Designing a minibinder for a bacterial plasmid stabilization protein

The target is a bacterial protein from a plasmid stabilization system, and the sequence shown may be a single domain of it.

Target sequence: MKYQVKPIKPRLSEYLNRYNLFEKWEKAKNFLANDLSHPSLNFEKIILKSTVFYSFRIDKKYRGICVLNKGRMEIILFTNHYK

Starting binder, a helical protein of 85 residues: NIAVDLLRRFLAEDVDKEFFPKVFRTMQTAARSVAGNVSKEELQRFLSEIESTFNEIMAIKDEDEALRKLKELIRRVLSFVRKNN

Co-folded model of the target and the binder:
Amino acid sequence: MKYQVKPIKPRLSEYLNRYNLFEKWEKAKNFLANDLSHPSLNFEKIILKSTVFYSFRIDKKYRGICVLNKGRMEIILFTNHYK
Amino acid sequence: NIAVDLLRRFLAEDVDKEFFPKVFRTMQTAARSVAGNVSKEELQRFLSEIESTFNEIMAIKDEDEALRKLKELIRRVLSFVRKNN
């Protein structure tokens, strides 16, 4: 199945700029759209009762959290390894 | 506890309002994870209280204020889980 990654919200673009992650995000976005099994992506399903999230690696330190809906992927946040 | 870990990430980062319902469902899951350590009545009262607060948050038009209130609610849920763990 092919997913279309929805444009990220301005708040997320600001995050990528703040931590210099834009180029790494562009690579991850390409894998999300074309090759979910790519080793650097580490795409993982997180099931919480009736809610399903996915996490994926942007680099060694940062991950994205997203949801899937009818062939569309929405990025909720980016985060680092936290506490 | 996966729900608690996600709530900590939601607390540390800024989430857009369109995703607040999913954050709230994560709060409910986290609260229910300590169901064995509280009375049914206490859990149901807490769940009712956070749902009422969440509905108020969703009615807030200023998105920065809504986010601030959401983070306050996350902290309340994390405190509830910590106290009853």

The site is a surface of target strands bearing hydrophobic residues such as Leu48, Phe53, Ile76 and Leu77, bordered by the positively charged Lys9, Arg11 and Lys49. The binder approaches it mainly with its first two helices and the loop between them. All structures and outcomes here come from computer prediction, not laboratory measurement. Each mutant is made from, and compared with, the best design so far, called the reference.

Would the mutant with binder arginine 32 to glutamine and leucine 67 to alanine bind the target better or worse than the reference? Neither; predicted binding is about the same. In helix 2, Gln32 replaces a positive charge near target Lys49 with a hydrogen bond to it. In helix 4, Ala67 gives up the leucine's faint contact with target Arg11, and binder Asp14 loses its salt bridge to that arginine. Gains and losses may cancel, but the mutations cannot be judged separately, and neither is kept.

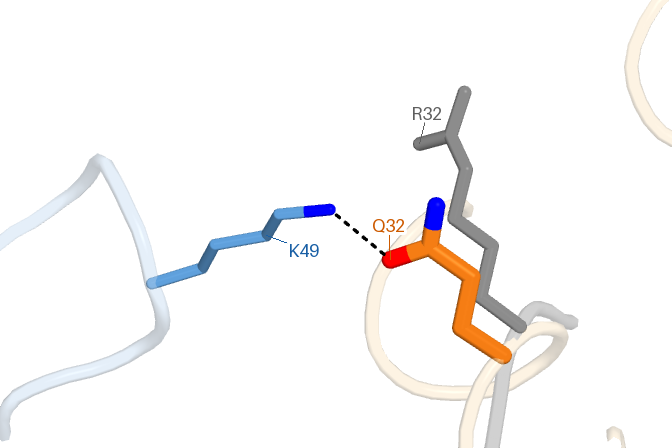
Arginine 32 to glutamine beside target Lys49, with the old side chain in gray, the new one in orange and target residues in blue. The close-ups each come from a single predicted structure, whose polar contacts are dashed; the text counts only contacts that most of the models share.

Where does the mutant with binder isoleucine 2 to lysine land relative to the reference? Below it, in predicted binding. Ile2, at the start of helix 1, rests against target Leu48, whereas the lysine lies against Ile46. Farther away, binder Glu13 loses its hydrogen bond to target Thr79, and binder Asp16 trades its salt bridge with target Arg11 for one with Lys9. These scattered changes may explain the decline, and the mutation is dropped.

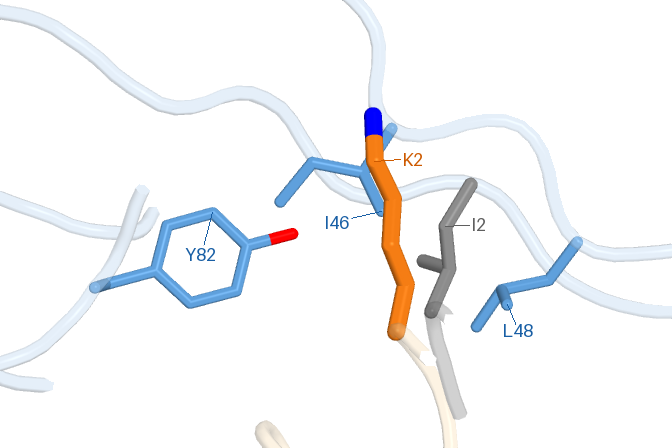
Isoleucine 2 to lysine, with target Ile46, Leu48 and Tyr82.

If you changed binder phenylalanine 10 to isoleucine, what would you anticipate? The prediction is a decline in binding. The ring in helix 1 spans target Phe53 and Leu77, but the smaller isoleucine reaches only Phe53. The binder shifts, and its Arg9 takes over contacts with target Leu77 and Thr79 as its Glu13 lets go of Thr79. The broad ring probably helps seat the helix, and Phe10 stays.

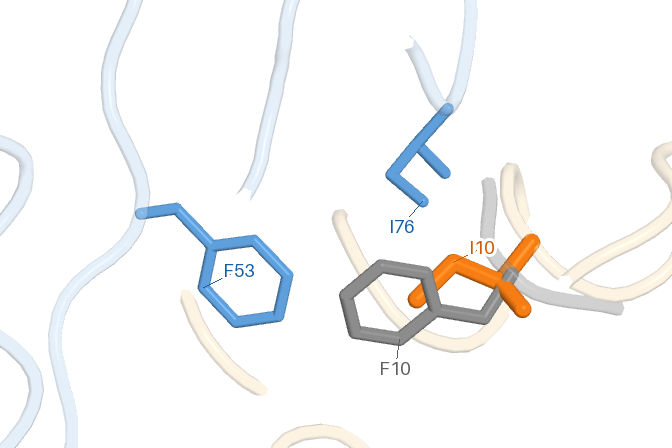
Phenylalanine 10 to isoleucine near target Phe53 and Ile76, with the old binder laid onto the new pose.

Could changing binder aspartate 16 to serine strengthen binding? No, it is predicted to weaken it greatly. This loop aspartate lies against target Lys9 and forms a salt bridge with Arg11. With serine, the model finds no reliable placement for the binder. A short, neutral side chain presumably cannot stand in for an acid between these positive charges, so Asp16 remains.

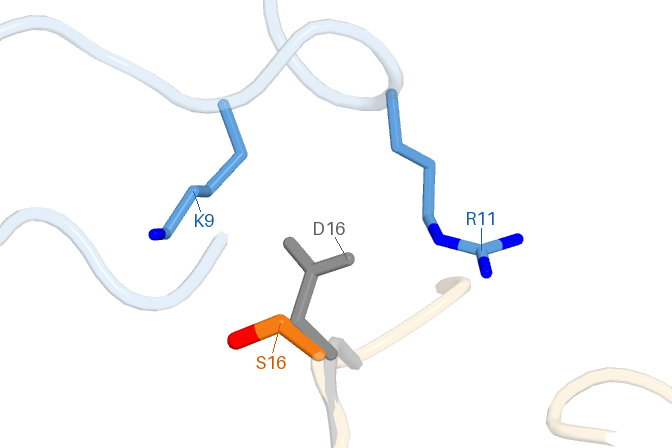
Aspartate 16 to serine near target Lys9 and Arg11, with the mutant laid onto the earlier pose.

With aspartate 14 changed to glutamate, does the binder still hold on as well as before? No, its predicted hold is far weaker. Asp14, in the same loop, sits against target Arg11 and pairs with its charge. Glutamate keeps the charge, yet the mutant has no dependable docked structure. The extra methylene group may fit this loop poorly, and the mutation is discarded.

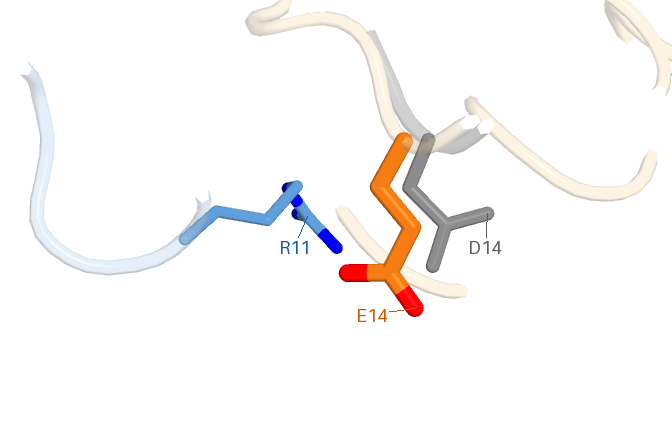
Aspartate 14 to glutamate near target Arg11, with the mutant laid onto the earlier pose.

How would you describe the impact of binder glutamate 18 to glutamine on binding? Strongly negative, by the prediction. Glu18 in helix 2 forms a salt bridge with target Lys9 but also sits near the negative Glu74. Glutamine has nearly the same shape and no charge, and it leaves the binder's placement uncertain. The attraction to Lys9 seems to outweigh any repulsion, so Glu18 is retained.

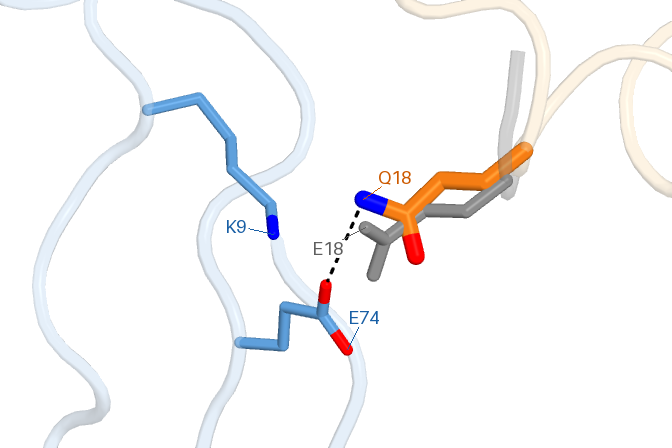
Glutamate 18 to glutamine, with target Lys9 and Glu74.

Would the mutant with binder leucine 67 to tryptophan bind the target more or less tightly than the reference? Far less tightly, according to the model. The leucine only grazes target Arg11, and the tryptophan mutant yields no trustworthy complex. So slight a contact does not explain so large a drop, although the bulky ring might disturb the binder's own structure. The reference is unchanged.

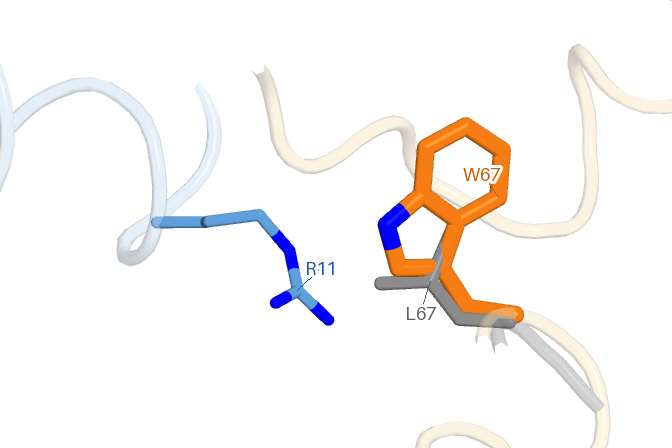
Leucine 67 to tryptophan near target Arg11, with the mutant laid onto the earlier pose.

Where does binder threonine 26 to methionine land relative to the reference? Far below it in predicted binding. Thr26 in helix 2 nestles against target Leu48. Methionine might seem a good partner for a leucine, but the model cannot settle on how this mutant docks. There may be too little room for a long side chain, and Thr26 stays.

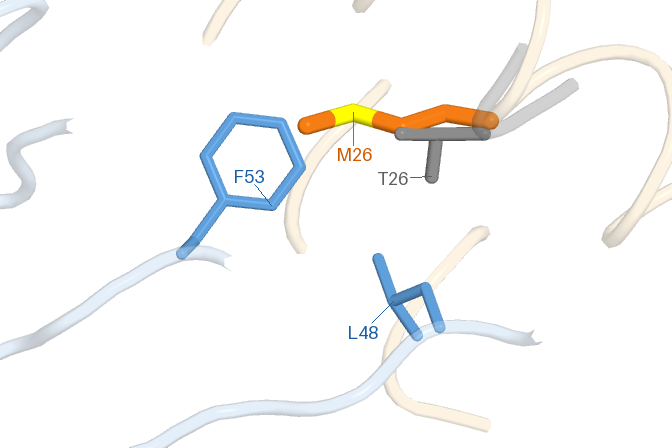
Threonine 26 to methionine, with target Leu48 and Phe53.

What would you anticipate from changing binder aspartate 5 to tryptophan? An improvement in predicted binding. Asp5 in helix 1 has no lasting contact with the target, whereas the tryptophan reaches target Ile65. Binder Ile2 moves from target Leu48 to Ile46, binder Arg9 gains a hydrogen bond to target Thr79, and binder Lys22 meets target Thr51. The large ring probably covers hydrophobic surface that the acid left unused. This mutant becomes the reference.

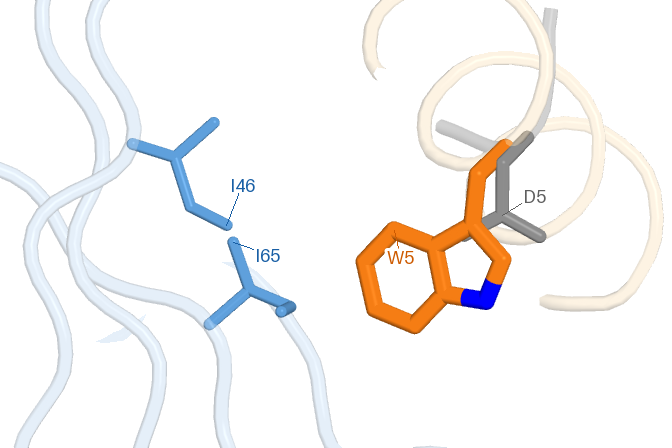
Aspartate 5 to tryptophan, with target Ile46 and Ile65.

Could changing binder leucine 67 to arginine boost binding? Yes, the model expects it to. The contacts do not explain why: the arginine puts a positive charge near the equally positive target Arg11, and binder Asp16 stops resting against target Lys9. An indirect effect on the binder's nearby acidic residues is possible, but unproven. Arg67 joins Trp5 in the reference.

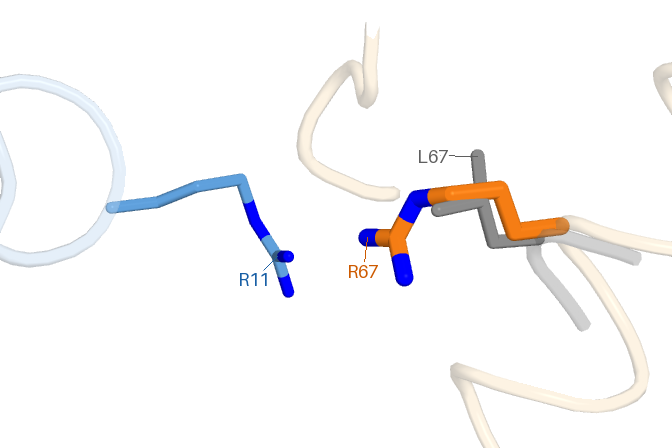
Leucine 67 to arginine, beside target Arg11.

With phenylalanine 19 changed to aspartate, does the binder still hold on as well? Yes, about as well in the prediction. The ring in helix 2 lies against target Glu74 and Ile76. Aspartate still touches Ile76 and gains a salt bridge to target Lys9, but it brings a negative charge near Glu74, and binder Val15 loses contact with Ile76. Charge pairing appears to make up for lost hydrophobic contact. With no clear gain, Phe19 stays.

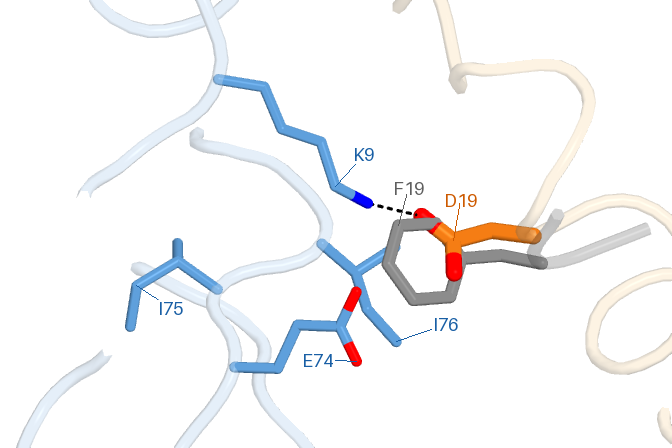
Phenylalanine 19 to aspartate, with target Lys9, Glu74, Ile75 and Ile76.

How would you describe the impact of binder glutamate 13 to isoleucine? Strongly negative for predicted binding. In the reference, this loop glutamate hydrogen bonds to target Tyr15 and Thr79 and lies along Leu77 and Phe78. The isoleucine side chain cannot form such bonds and touches target Ile76 instead. The binder shifts, and its Arg9 loses hydrogen bonds to target Thr79 and the backbone of Lys83. Glu13 probably helps fix the binder's position, and it is kept.

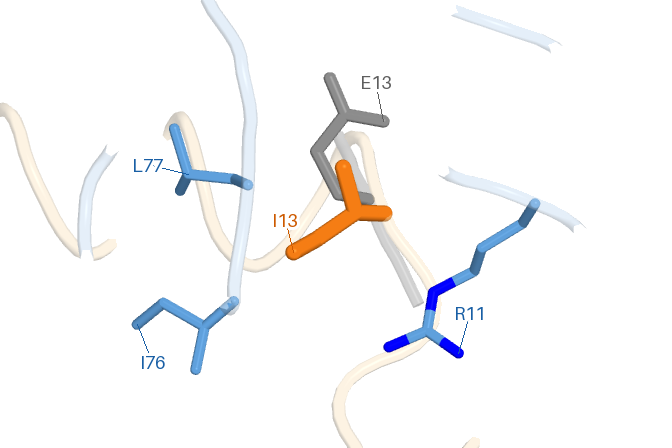
Glutamate 13 to isoleucine near target Arg11, Ile76 and Leu77, with the old binder laid onto the new pose.

Would the mutant with binder isoleucine 2 to lysine and arginine 9 to isoleucine bind the target better or worse than the reference? Better, as modelled. Arg9 in helix 1 hydrogen bonds to target Thr79 and the backbone of Asn80 and Lys83. Ile9 trades those bonds for close contact with target Ile65, Leu77, Thr79 and Tyr82. Lys2 keeps the contact with target Ile46 and adds Leu48, while binder Trp5 moves from target Ile65 to Ile46 and Tyr82, and binder Ala12 meets target His81. Fuller hydrophobic packing is a plausible cause. Lys2 alone does worse in the starting design, but Ile9 is not tested alone, so the gain belongs to the pair. Both are carried forward.

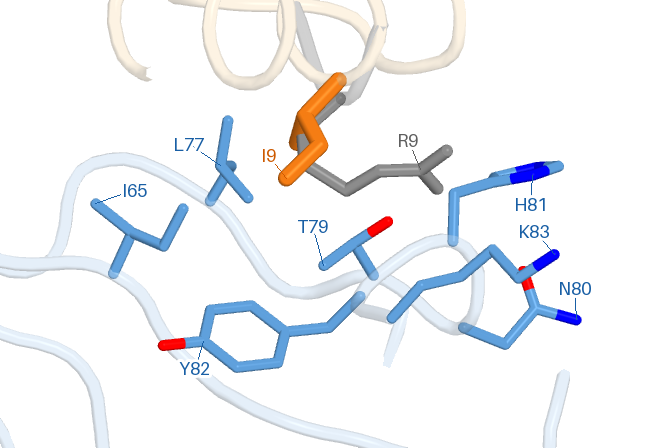
Arginine 9 to isoleucine, with target residues including Ile65, Leu77, Thr79 and Tyr82.

Where does the mutant with binder phenylalanine 10 to arginine and lysine 22 to glutamate land? Far below the reference in predicted binding. Phe10 covers target Phe53 and Leu77, and Lys22 in helix 2 stretches along target Phe53 and Val67. With both replaced, no convincing docking emerges. A charge in place of the ring and a shorter, acidic side chain at 22 could each suit this hydrophobic patch poorly. Their effects cannot be separated, and neither is kept.

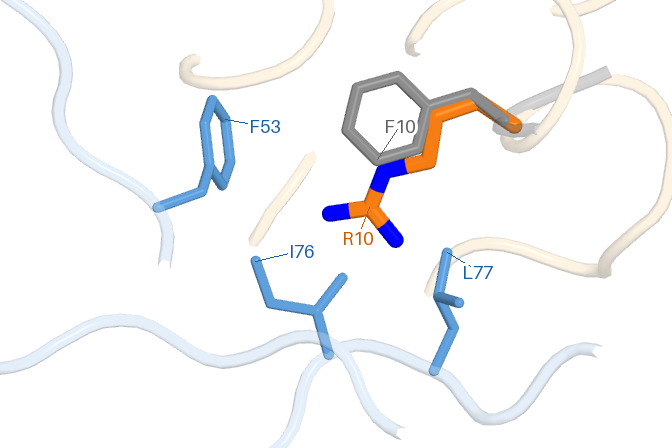
Phenylalanine 10 to arginine near target Phe53, Ile76 and Leu77, with the mutant laid onto the earlier pose.

If you changed binder aspartate 14 to asparagine, what would you anticipate? Essentially no change in predicted binding. The salt bridge to target Arg11 disappears, and the asparagine only brushes that residue. Given the earlier drop with glutamate, length may matter more than charge here, although the two are tested on different references. Asp14 stays.

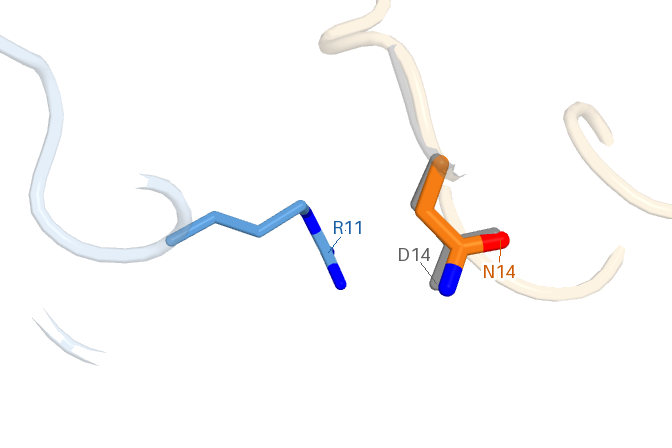
Aspartate 14 to asparagine, beside target Arg11.

Could changing binder aspartate 16 to glutamate strengthen binding? No, predicted binding stays level. Glutamate preserves both the contact with target Lys9 and the salt bridge to Arg11, and binder Trp5 gains a hydrogen bond to the backbone of target Tyr82. Taken with the serine mutant, this suggests that position 16 needs a negative charge but tolerates either length. The reference stands.

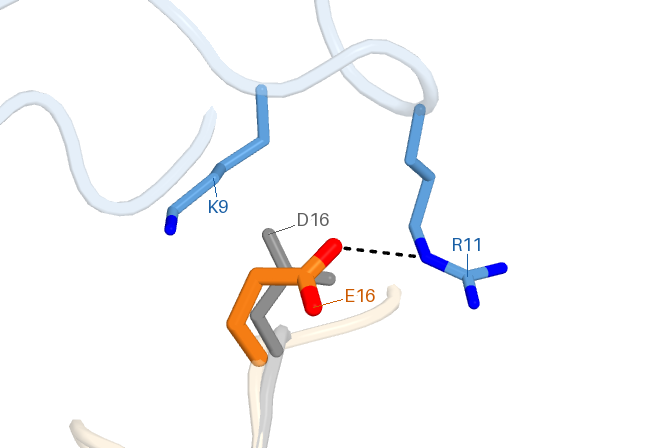
Aspartate 16 to glutamate, with target Lys9 and Arg11.

The best design overall carries isoleucine 2 to lysine, aspartate 5 to tryptophan, arginine 9 to isoleucine and leucine 67 to arginine. It is predicted to bind far better than the starting design, and its interface is modelled with confidence.

Final sequence: NKAVWLLRIFLAEDVDKEFFPKVFRTMQTAARSVAGNVSKEELQRFLSEIESTFNEIMAIKDEDEARRKLKELIRRVLSFVRKNN

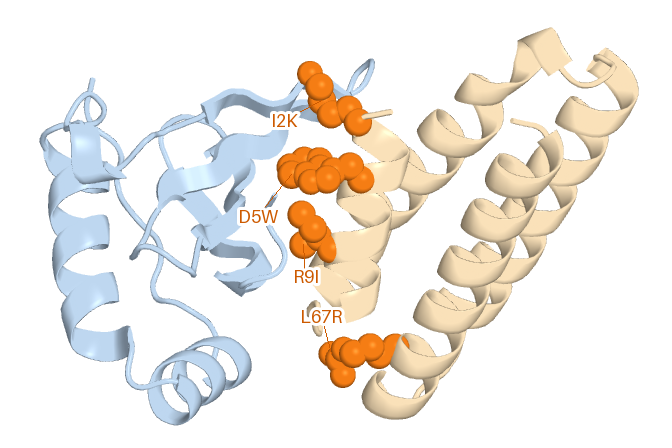
The whole final complex, with the target in pale blue, the binder in pale orange and the side chains that differ from the start as orange spheres.

The predictions favor a binder that lays a hydrophobic face of helix 1 across the target's strands. That face has a large aromatic at position 5 against target Ile46 and Tyr82, Leu6 against target Phe53, and Phe10 spanning target Phe53 and Leu77. Binder Ile9 fills the space among target Ile65, Leu77, Thr79 and Tyr82, and is favored in combination with binder Lys2.

Beside that face, the predictions favor acids: binder Glu13 hydrogen bonding to target Thr79, either acid at 16 pairing with target Arg11, and Glu18 pairing with target Lys9. Binder position 14 accepts a short side chain with or without charge, and 19 accepts phenylalanine or aspartate. Arginine is favored at binder position 67 for unclear reasons; in the final complex it is binder Asp64, on the same helix, that pairs with target Arg11.

The predictions argue against replacing binder Phe10, removing the acids at 13, 16 or 18, lengthening the side chain at 14, or adding bulk with methionine at 26 or tryptophan at 67.